Mutating an antibody Fv against a DUF910 family protein

The target was a DUF910 family protein from Bacilli, and the sequence used may represent one domain of it.

Target sequence: MKTVYDVRQLLKKYGTFVYTGDRIGDIELMEMEIDDLFSYKFIHQDDYTFAKLILRKERTRLSRREEKW

The site comprised the target's N-terminus and a helical stretch toward its C-terminus, where a hydrophobic patch gave way to a run of lysines and arginines. The binder was an antibody Fv of 227 residues.

Starting design: VH: EVKLEESGGGLVQPGGSMKLSCVASGFTSDYISINWVRQSPEKGLEWVAEIQMEEDLEVTYYAESVKGRFTISSDKSKRSVYLQMNNLRAEDTGIYFCSLDDGLDDYWGQGTLVTVSS VL: QAVVTQESALTTSPGETVTLTCRSSTGAVTDDHYANWVQEKPDHLFTGLIGGTNNRVPGVPARFSGSLIGDKAALTITGAQTDDEAIYFCALIIGDDQVFGGGTKLTVL

Co-folded model of the target and the binder:
């Protein structure tokens, strides 16, 4: 699991699909859904850590693109 | 400015071990990724391993050719990333670079030569 | 086992526009492959140019641009300069791997 696509597939496996048309907003909602799955023990520490870093990387990428301009 | 410096390369016999170091400075992002990439005349550029870090979270990835033999790790207090290479083979010979991805930009060091030869 | 393919060599002239391509054996290259472009000059001097398909690294001249063209990632140099003579590598994220192409040797005559 290494990309946002992989995190979407993980969420889809548990019946969640996040698409609002806003990439930053989608990333934020996906983080919340991952936190929920972990807190309810549906996913283990490893999947949680991979998903959080993948989503944080994408959020950082999008935010830094705006800040540089 | 981001600066990367690799060290620890040299000559080693097949089956031997070696530890590479990458010291990174000048980045301002809370998220960083450090990759080890090697270059050889036969294979060109080949990705070896990655460590992604953000606060207290850390994940690692390995190329299939090095799984079980190489270990990537970090020491944040020294701003260093390491590549422990065990059971080295002739095909591991090359110039090893560390690169830093801070979420958008990609920076490279000057490389350290690893030679695996009898 | 994915293979990333680039032109082995291209020749251009100062002032011309040249486009380098990056193709995956697994199918179409998309934004989810996070195409990166890196320049190599002698002696093993690597400079990141483009990250995440089209994001120019700070300090990289504006004549360098990244895009997706058809099923491939592309690096375009608009108004090539003699100093652009180098080897250019692309890298794609495929599965858990970063996969490099073989590099394109660009000659500027």
């Amino acid at each position: 699991m290494k990309t946002v696509y992989d995190v979407r597939q993980l969420l889809k496996k548990y019946g969640t699909f996040v698409y609002t048309g806003d990439r930053i907003g989608d990333i934020e909602l996906m983080e919340m859904e991952i936190d929920d799955l972990f807190s309810y023990k549906f996913i283990h520490q490893d999947d949680y850590t991979f998903a959080k870093l993948i989503l944080r990387k994408e959020r950082t990428r999008l935010s830094r693109r705006e800040e540089k301009w | 400015e981001v600066k990367l410096e690799e060290s620890g390369g040299g000559l080693v016999q097949p089956g031997g071990s070696m530890k590479l170091s990458c010291v990174a400075s000048g980045f301002t992002s809370d998220y960083i990724s450090i990759n080890w990439v090697r270059q050889s005349p036969e294979k060109g550029l080949e990705w070896v391993a990655e460590i992604q870090m953000e606060e207290d979270l850390e994940v690692t990835y390995y190329a299939e050719s090095v799984k079980g033999r190489f270990t990537i790790s970090s020491d944040k207090s020294k701003r260093s990333v390491y590549l422990q290479m065990n059971n080295l083979r002739a095909e591991d010979t090359g110039i090893y670079f560390c690169s830093l991805d801070d979420g958008l930009d990609d920076y490279w060091g000057q490389g350290t030569l690893v030679t695996v030869s009898s | 086992q994915a293979v990333v393919t680039q032109e082995s060599a291209l020749t251009t002239s100062p002032g011309e526009t040249v486009t380098l391509t990056c193709r995956s054996s697994t199918g179409a290259v998309t934004d989810d492959h996070y195409a990166n472009w890196v320049q190599e000059k002698p002696d093993h001097l690597f400079t990141g140019l483009i990250g995440g398909t089209n994001n120019r690294v700070p300090g990289v001249p504006a004549r360098f641009s990244g895009s997706l063209i058809g099923d491939k990632a592309a690096l375009t140099i608009t108004g090539a300069q003699t100093d652009d003579e180098a080897i250019y590598f692309c890298a794609l994220i495929i599965g858990d791997d970063q996969v490099f192409g073989g590099g394109t040797k660009l000659t500027v005559l």

Numbering is sequential along each chain shown. Binder residues carry the label VH or VL, and unlabeled residues belong to the target. All structures and effects on binding were computed, and none was tested by experiment.

In the starting model, VH L57, VH V59 and VH Y61 covered the patch formed by target T49, F50 and L53, while VH Y31 lay against L53 and K57. Acidic VH side chains paired with K2, R56, K57, R64 and K68. Each step mutated the current lead, meaning the best design up to that point.

Step 1. Introducing VL Y34→E and VL N55→F was predicted to raise binding to the target. In CDR-L1, the tyrosine had rested on T3 and R61, whereas the glutamate formed salt bridges with K57 and R61, despite lying near the like-charged E58. In CDR-L2, the asparagine had only grazed R65, and the phenylalanine packed against it. VH Y31 also reached T60, while VH D101 lost its salt bridge to K57. Both mutations plausibly suited a basic helix, whose side chains offer charged tips for pairing and long stems for packing, but their contributions could not be separated. Both were carried forward.

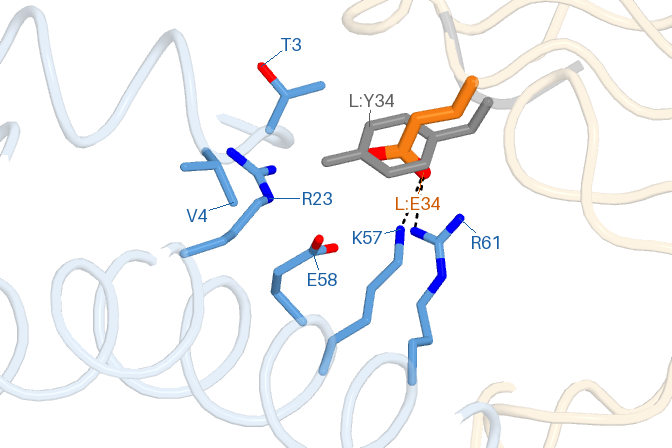
VL Y34→E near target T3, K57, E58 and R61, with the old side chain in gray, the new one in orange and target residues in blue. These views use one predicted model apiece and draw its polar contacts as dashes; the description keeps to bonds found in a majority of the models.

Step 2. Per the model, binding after VH S29→R and VH L104→W moved downward relative to the current lead. The CDR-H1 serine had brushed T60 and R64, and the arginine found no lasting partner. In CDR-H3, the leucine had lain on R64 and R65; the tryptophan covered T60, R64 and E67 and added hydrogen bonds involving the backbone. However, VH D102 lost its salt bridge to R64, and VH Y31 left T60. The large ring may have disturbed its neighbors, or the added positive charge may have been unwelcome beside a basic surface. Neither mutation was kept.

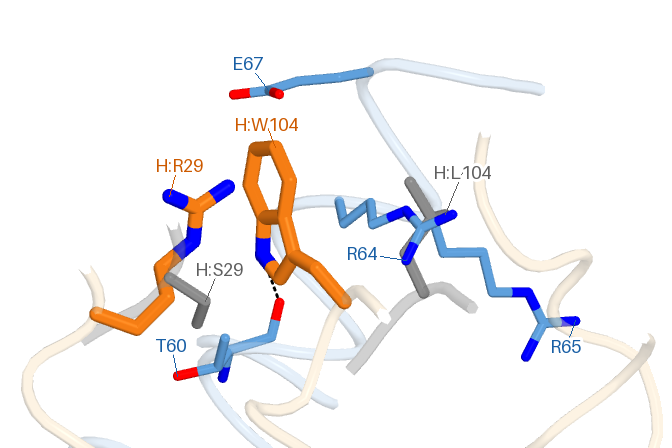
VH L104→W and VH S29→R, with target T60, R64, R65 and E67.

Step 3. With VH E54→Y, the design was predicted to rank above the current lead as a binder. The CDR-H2 glutamate had both packed against R56 and formed a salt bridge with it. The tyrosine gave up the charge pair, kept the packing and extended it to L53. This single mutation suggested that an aromatic ring at the edge of the hydrophobic patch was worth more than the salt bridge, perhaps because charged groups pay a price for shedding water. The tyrosine was carried forward.

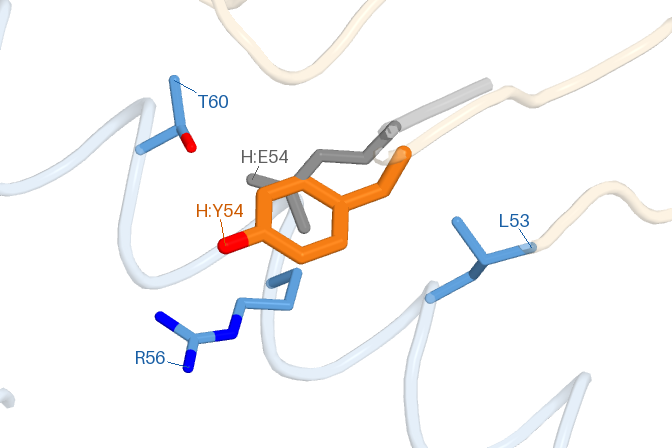
VH E54→Y, with target L53, R56 and T60.

Step 4. The binder with VH D102→E and VL G51→N was a stronger predicted hit than the current lead. The CDR-H3 aspartate had held R64 through a salt bridge and a backbone hydrogen bond, but the longer glutamate only skimmed T60 and R64. In the VL framework, the glycine had scarcely met R65, and the asparagine made no persistent contact. The mutated residues' own contacts therefore did not explain the gain. CDR-H3 may have settled more favorably, since VH G103 now hydrogen bonded to R64 through its backbone, VH D105 paired with R64, and VH L104 shifted from R64 to R61. Both mutations were retained.

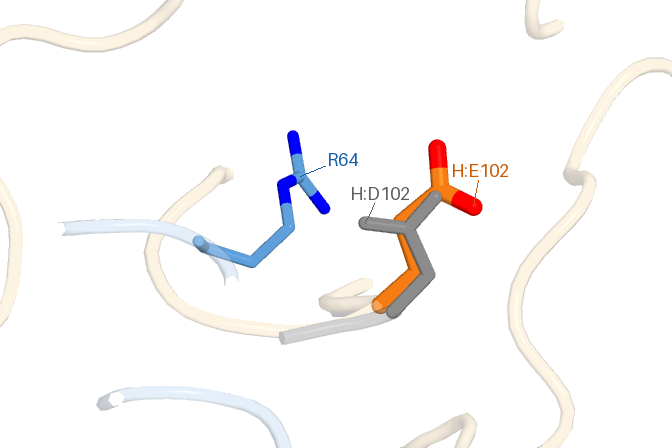
VH D102→E, with target R64.

Step 5. Computed affinity following VH Y31→F turned out essentially unchanged. At this CDR-H1 position, phenylalanine lay against L53, K57 and T60 just as tyrosine had. The ring thus appeared to supply the useful contact, with little help from the hydroxyl. The current lead kept its tyrosine.

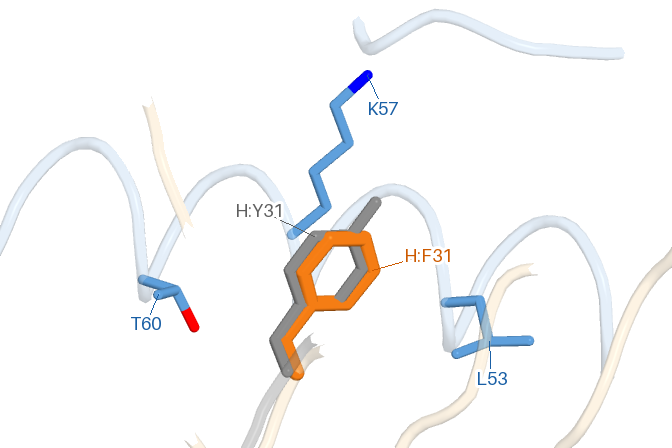
VH Y31→F, with target L53, K57 and T60.

Step 6. Introducing VH Y54→E and VH L104→I was predicted to lower binding sharply. In the current lead, the tyrosine rested on R56 and the leucine on R61 and R65. The variant could not be placed reliably on the target, so its contacts could not be interpreted. Undoing step 3 probably contributed, although earlier leads had accommodated that glutamate. The β-branched isoleucine may also have fitted CDR-H3 poorly. Both mutations were dropped.

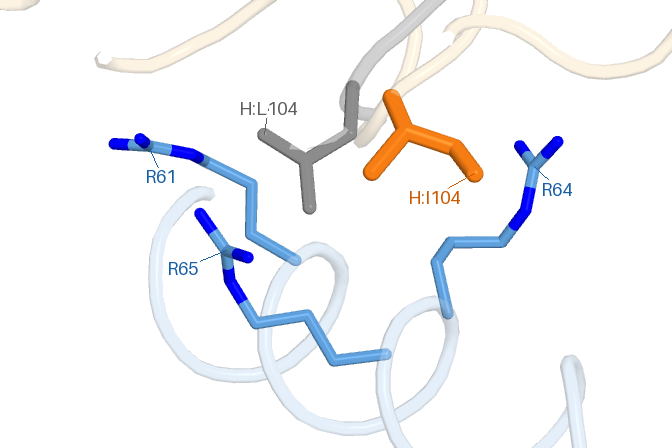
VH L104→I, with the variant superimposed on the earlier design's pose beside target R61, R64 and R65.

Step 7. In the model, binding after VH L57→V fell far below that of the current lead. The CDR-H2 leucine had packed against T49 and L53, whereas the valine met F50 instead. Valine is also hydrophobic, but it is shorter and branches closer to the backbone. The patch therefore seemed to require a particular reach and shape as well as a nonpolar partner. Leucine stayed.

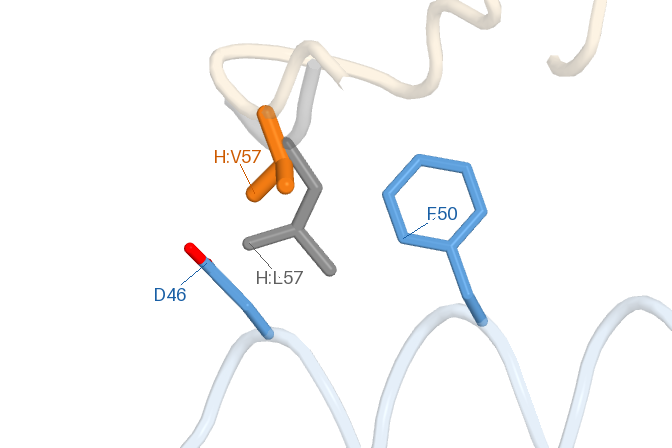
VH L57→V near target D46 and F50, with the old binder superimposed on the new pose.

Step 8. With VH Y31→F and VL F55→L, the design was expected to rank below the current lead as a binder. VH F31 kept L53 and K57 and exchanged T60 for R56. VL F55 had spanned R64, R65 and K68, while its replacement touched R61 and R65. Hydrogen bonds from VL G52 and VL N54 to R65 disappeared, as did that from VH G103 to R64, although VH E102 gained a salt bridge to R64. Because VH Y31→F alone had been neutral, loss of the VL ring was the likelier cause. Neither mutation was adopted.

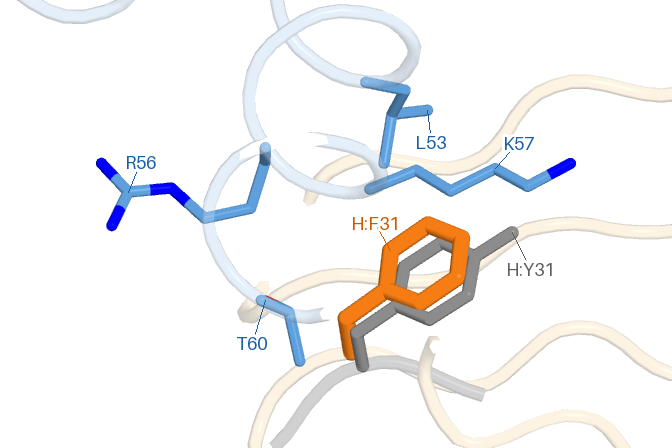
VH Y31→F, with target L53, R56, K57 and T60.

Step 9. The binder with VH G103→A and VL F55→L was a weaker predicted hit than the current lead. In CDR-H3, the glycine's backbone hydrogen bond to R64 gave way to alanine packing against K57, T60 and R61. The VL leucine again took up R61 in place of R64 and K68, and the neighboring hydrogen bonds to R65 again vanished. New salt bridges from VH D101 to K57 and VH E102 to R64 did not compensate. The repeated pattern suggested that the flat phenylalanine ring helped seat CDR-L2 on the helix. The pair was set aside.

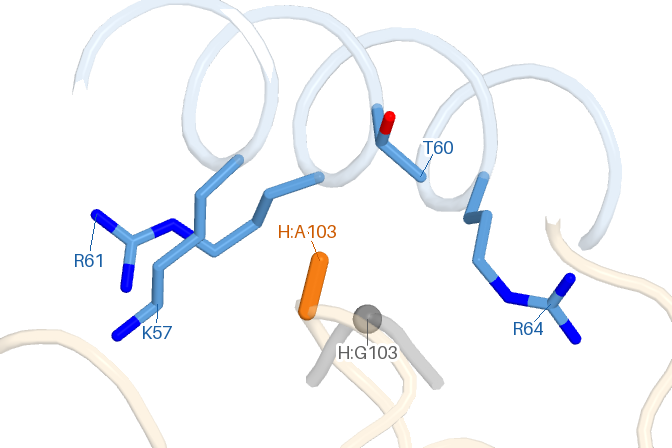
VH G103→A, with target K57, T60, R61 and R64.

Step 10. Modeled affinity following VH Q52→L and VH G103→A came out about the same. The CDR-H2 glutamine had made only glancing contact with K2 and L53, whereas the leucine settled on L53 and K57. The alanine packed against R64 in place of the glycine's hydrogen bond. VH D101 gained a salt bridge to R61, but VH Y31 lost L53, so gains and losses may have canceled. Alanine was tolerated in this pairing, which pointed further toward VL F55→L as the liability in step 9. The current lead was unchanged.

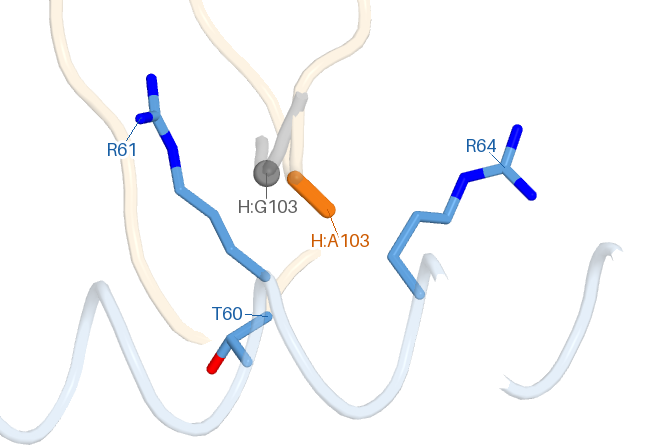
VH G103→A, with target T60, R61 and R64.

Step 11. Introducing VH Y31→F and VH E58→S was predicted to leave binding about where it was. The phenylalanine held L53 and K57 but not T60, and VH E102 picked up a salt bridge to R64. In CDR-H2, serine stayed at the fringe of T49 and L53, as glutamate had, suggesting that this side chain mattered little. Neither mutation was carried forward.

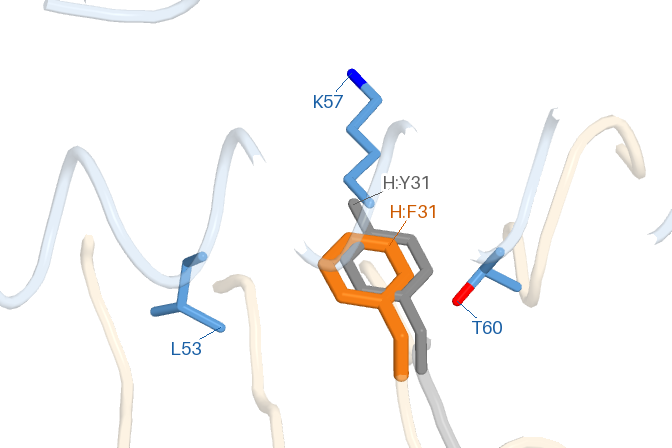
VH Y31→F, shown beside target L53, K57 and T60.

Step 12. Per the model, binding after VH L104→G and VL E34→Y declined from that of the current lead. The leucine had lain across R61 and R65, and glycine hardly reached R61. The restored VL tyrosine touched T3 and hydrogen bonded to the backbone of V4, but forfeited the salt bridges to K57 and R61. Lost packing, lost charge pairing or both could have accounted for the decline. The variant was discarded.

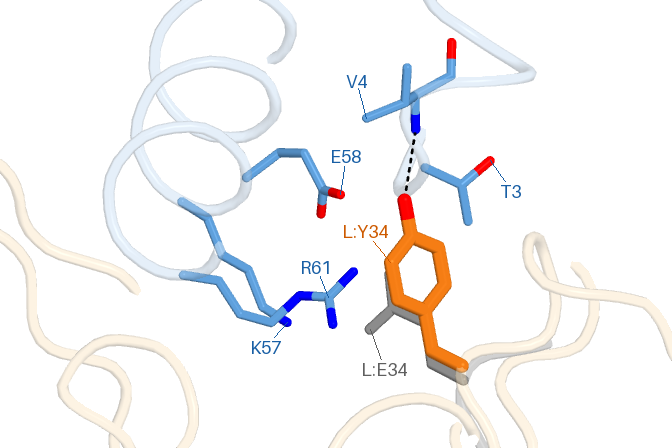
VL E34→Y, with target T3, V4, K57, E58 and R61.

Step 13. With VH Y31→N and VH L57→F, the design ranked far below the current lead in predicted binding. The small, polar asparagine maintained none of the tyrosine's contacts with L53, K57 and T60. The phenylalanine kept the leucine's contact with L53 but lost T49. VH Y54 also left R56, and VH V59 left T49 and L53, while VL D32 gained contacts with V4 and R8. The Fv appeared to have shifted partly off the hydrophobic patch, though neither mutation could be blamed alone. Both were rejected.

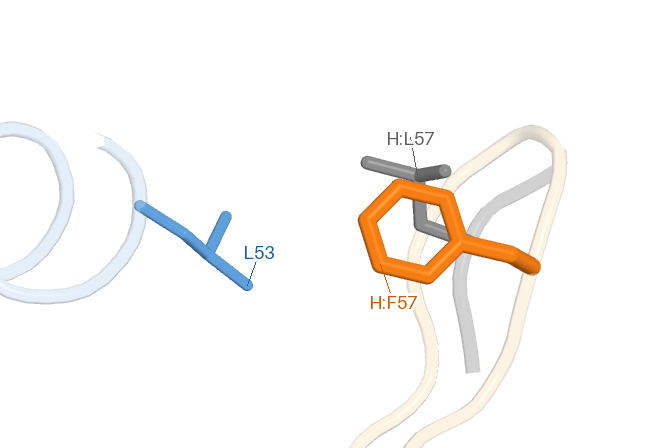
VH L57→F near target L53, with the old binder superimposed on the new pose.

Step 14. The binder with VH Y31→E was a much weaker predicted hit than the current lead. The glutamate lay along R56 and K57 without forming a salt bridge, and the ring's contacts with L53 and T60 were gone. K57 switched its pairing from VL E34 to VH D101, and VH G103 lost its hydrogen bond to R64. New contacts between VH Q52 and L53 did not make up the difference. Despite the nearby positive charges, this position appeared to need a broad nonpolar face. Tyrosine was retained.

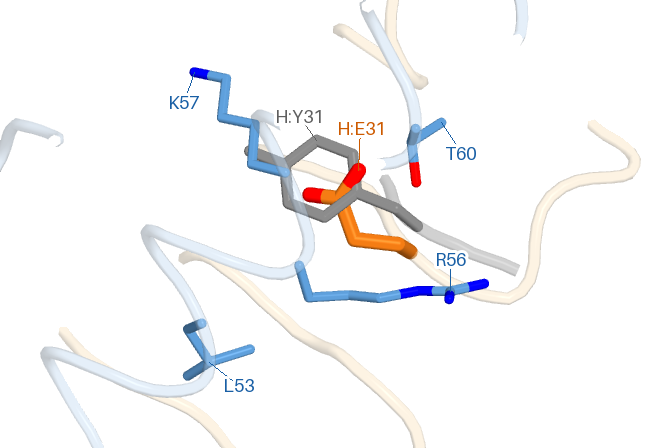
VH Y31→E, with target L53, R56, K57 and T60.

Step 15. Computed affinity following VL G52→A and VL I93→K turned out lower. The CDR-L2 alanine preserved the glycine's backbone hydrogen bond to R65. In CDR-L3, the isoleucine had packed against K2, whereas the lysine placed a positive charge near K57. VH E50 lost its salt bridge to K2, and VH Y61 lost its hold on M1 and K2, although contacts were gained at K52, R61 and R64. Repulsion and a loosened grip on the N-terminus offered a plausible explanation, but the lysine was not tested alone. Neither mutation was kept.

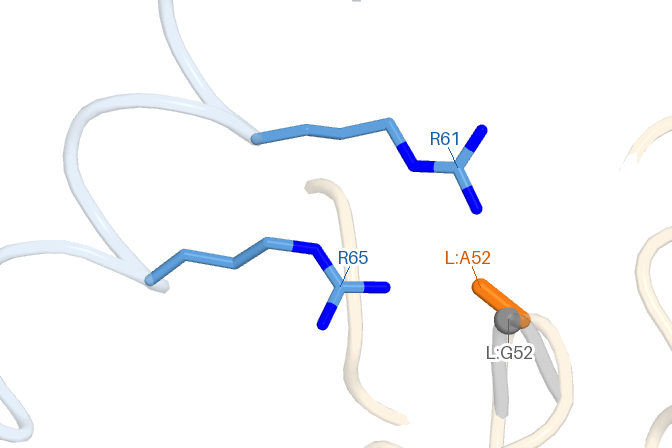
VL G52→A near target R61 and R65, with the old binder superimposed on the new pose.

The best design overall was the lead reached in step 4, carrying VH E54→Y, VH D102→E, VL Y34→E, VL G51→N and VL N55→F. Its predicted binding was far better than that of the starting design, and its interface was modeled with confidence.

Final design: VH: EVKLEESGGGLVQPGGSMKLSCVASGFTSDYISINWVRQSPEKGLEWVAEIQMYEDLEVTYYAESVKGRFTISSDKSKRSVYLQMNNLRAEDTGIYFCSLDEGLDDYWGQGTLVTVSS VL: QAVVTQESALTTSPGETVTLTCRSSTGAVTDDHEANWVQEKPDHLFTGLINGTNFRVPGVPARFSGSLIGDKAALTITGAQTDDEAIYFCALIIGDDQVFGGGTKLTVL

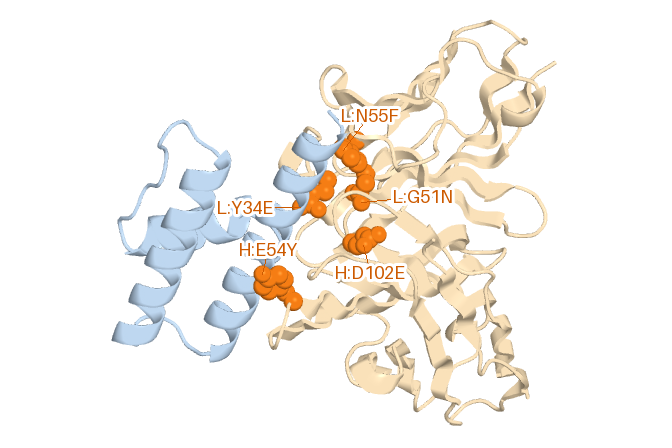
The whole final complex, with the target in pale blue, the binder in pale orange and side chains that differ from the start as orange spheres.

Around target T49, F50, L53 and R56, the predictions favored closely fitted nonpolar side chains: tyrosine or phenylalanine at VH 31, tyrosine at VH 54 and leucine at VH 57, alongside the unvaried VH V59. Along the basic stretch from K57 to K68, they favored a mixture of charge pairing and packing, with glutamate at VL 34, an aromatic ring at VL 55 and leucine at VH 104, although these preferences rested on paired mutations. At the N-terminus, the favored design held M1 and K2 through acidic VH E50, aromatic VH Y61, aliphatic VL I93 and hydrogen bonds from VL D96.

The predictions argued most directly against glutamate at VH 31 and valine at VH 57. With less certainty, they disfavored asparagine at VH 31, phenylalanine at VH 57, leucine at VL 55, replacements for VH L104 and added positive charge near the basic helix. Extra salt bridges did not reliably improve predicted binding, and the favored designs combined charge pairing with intact aromatic and aliphatic packing.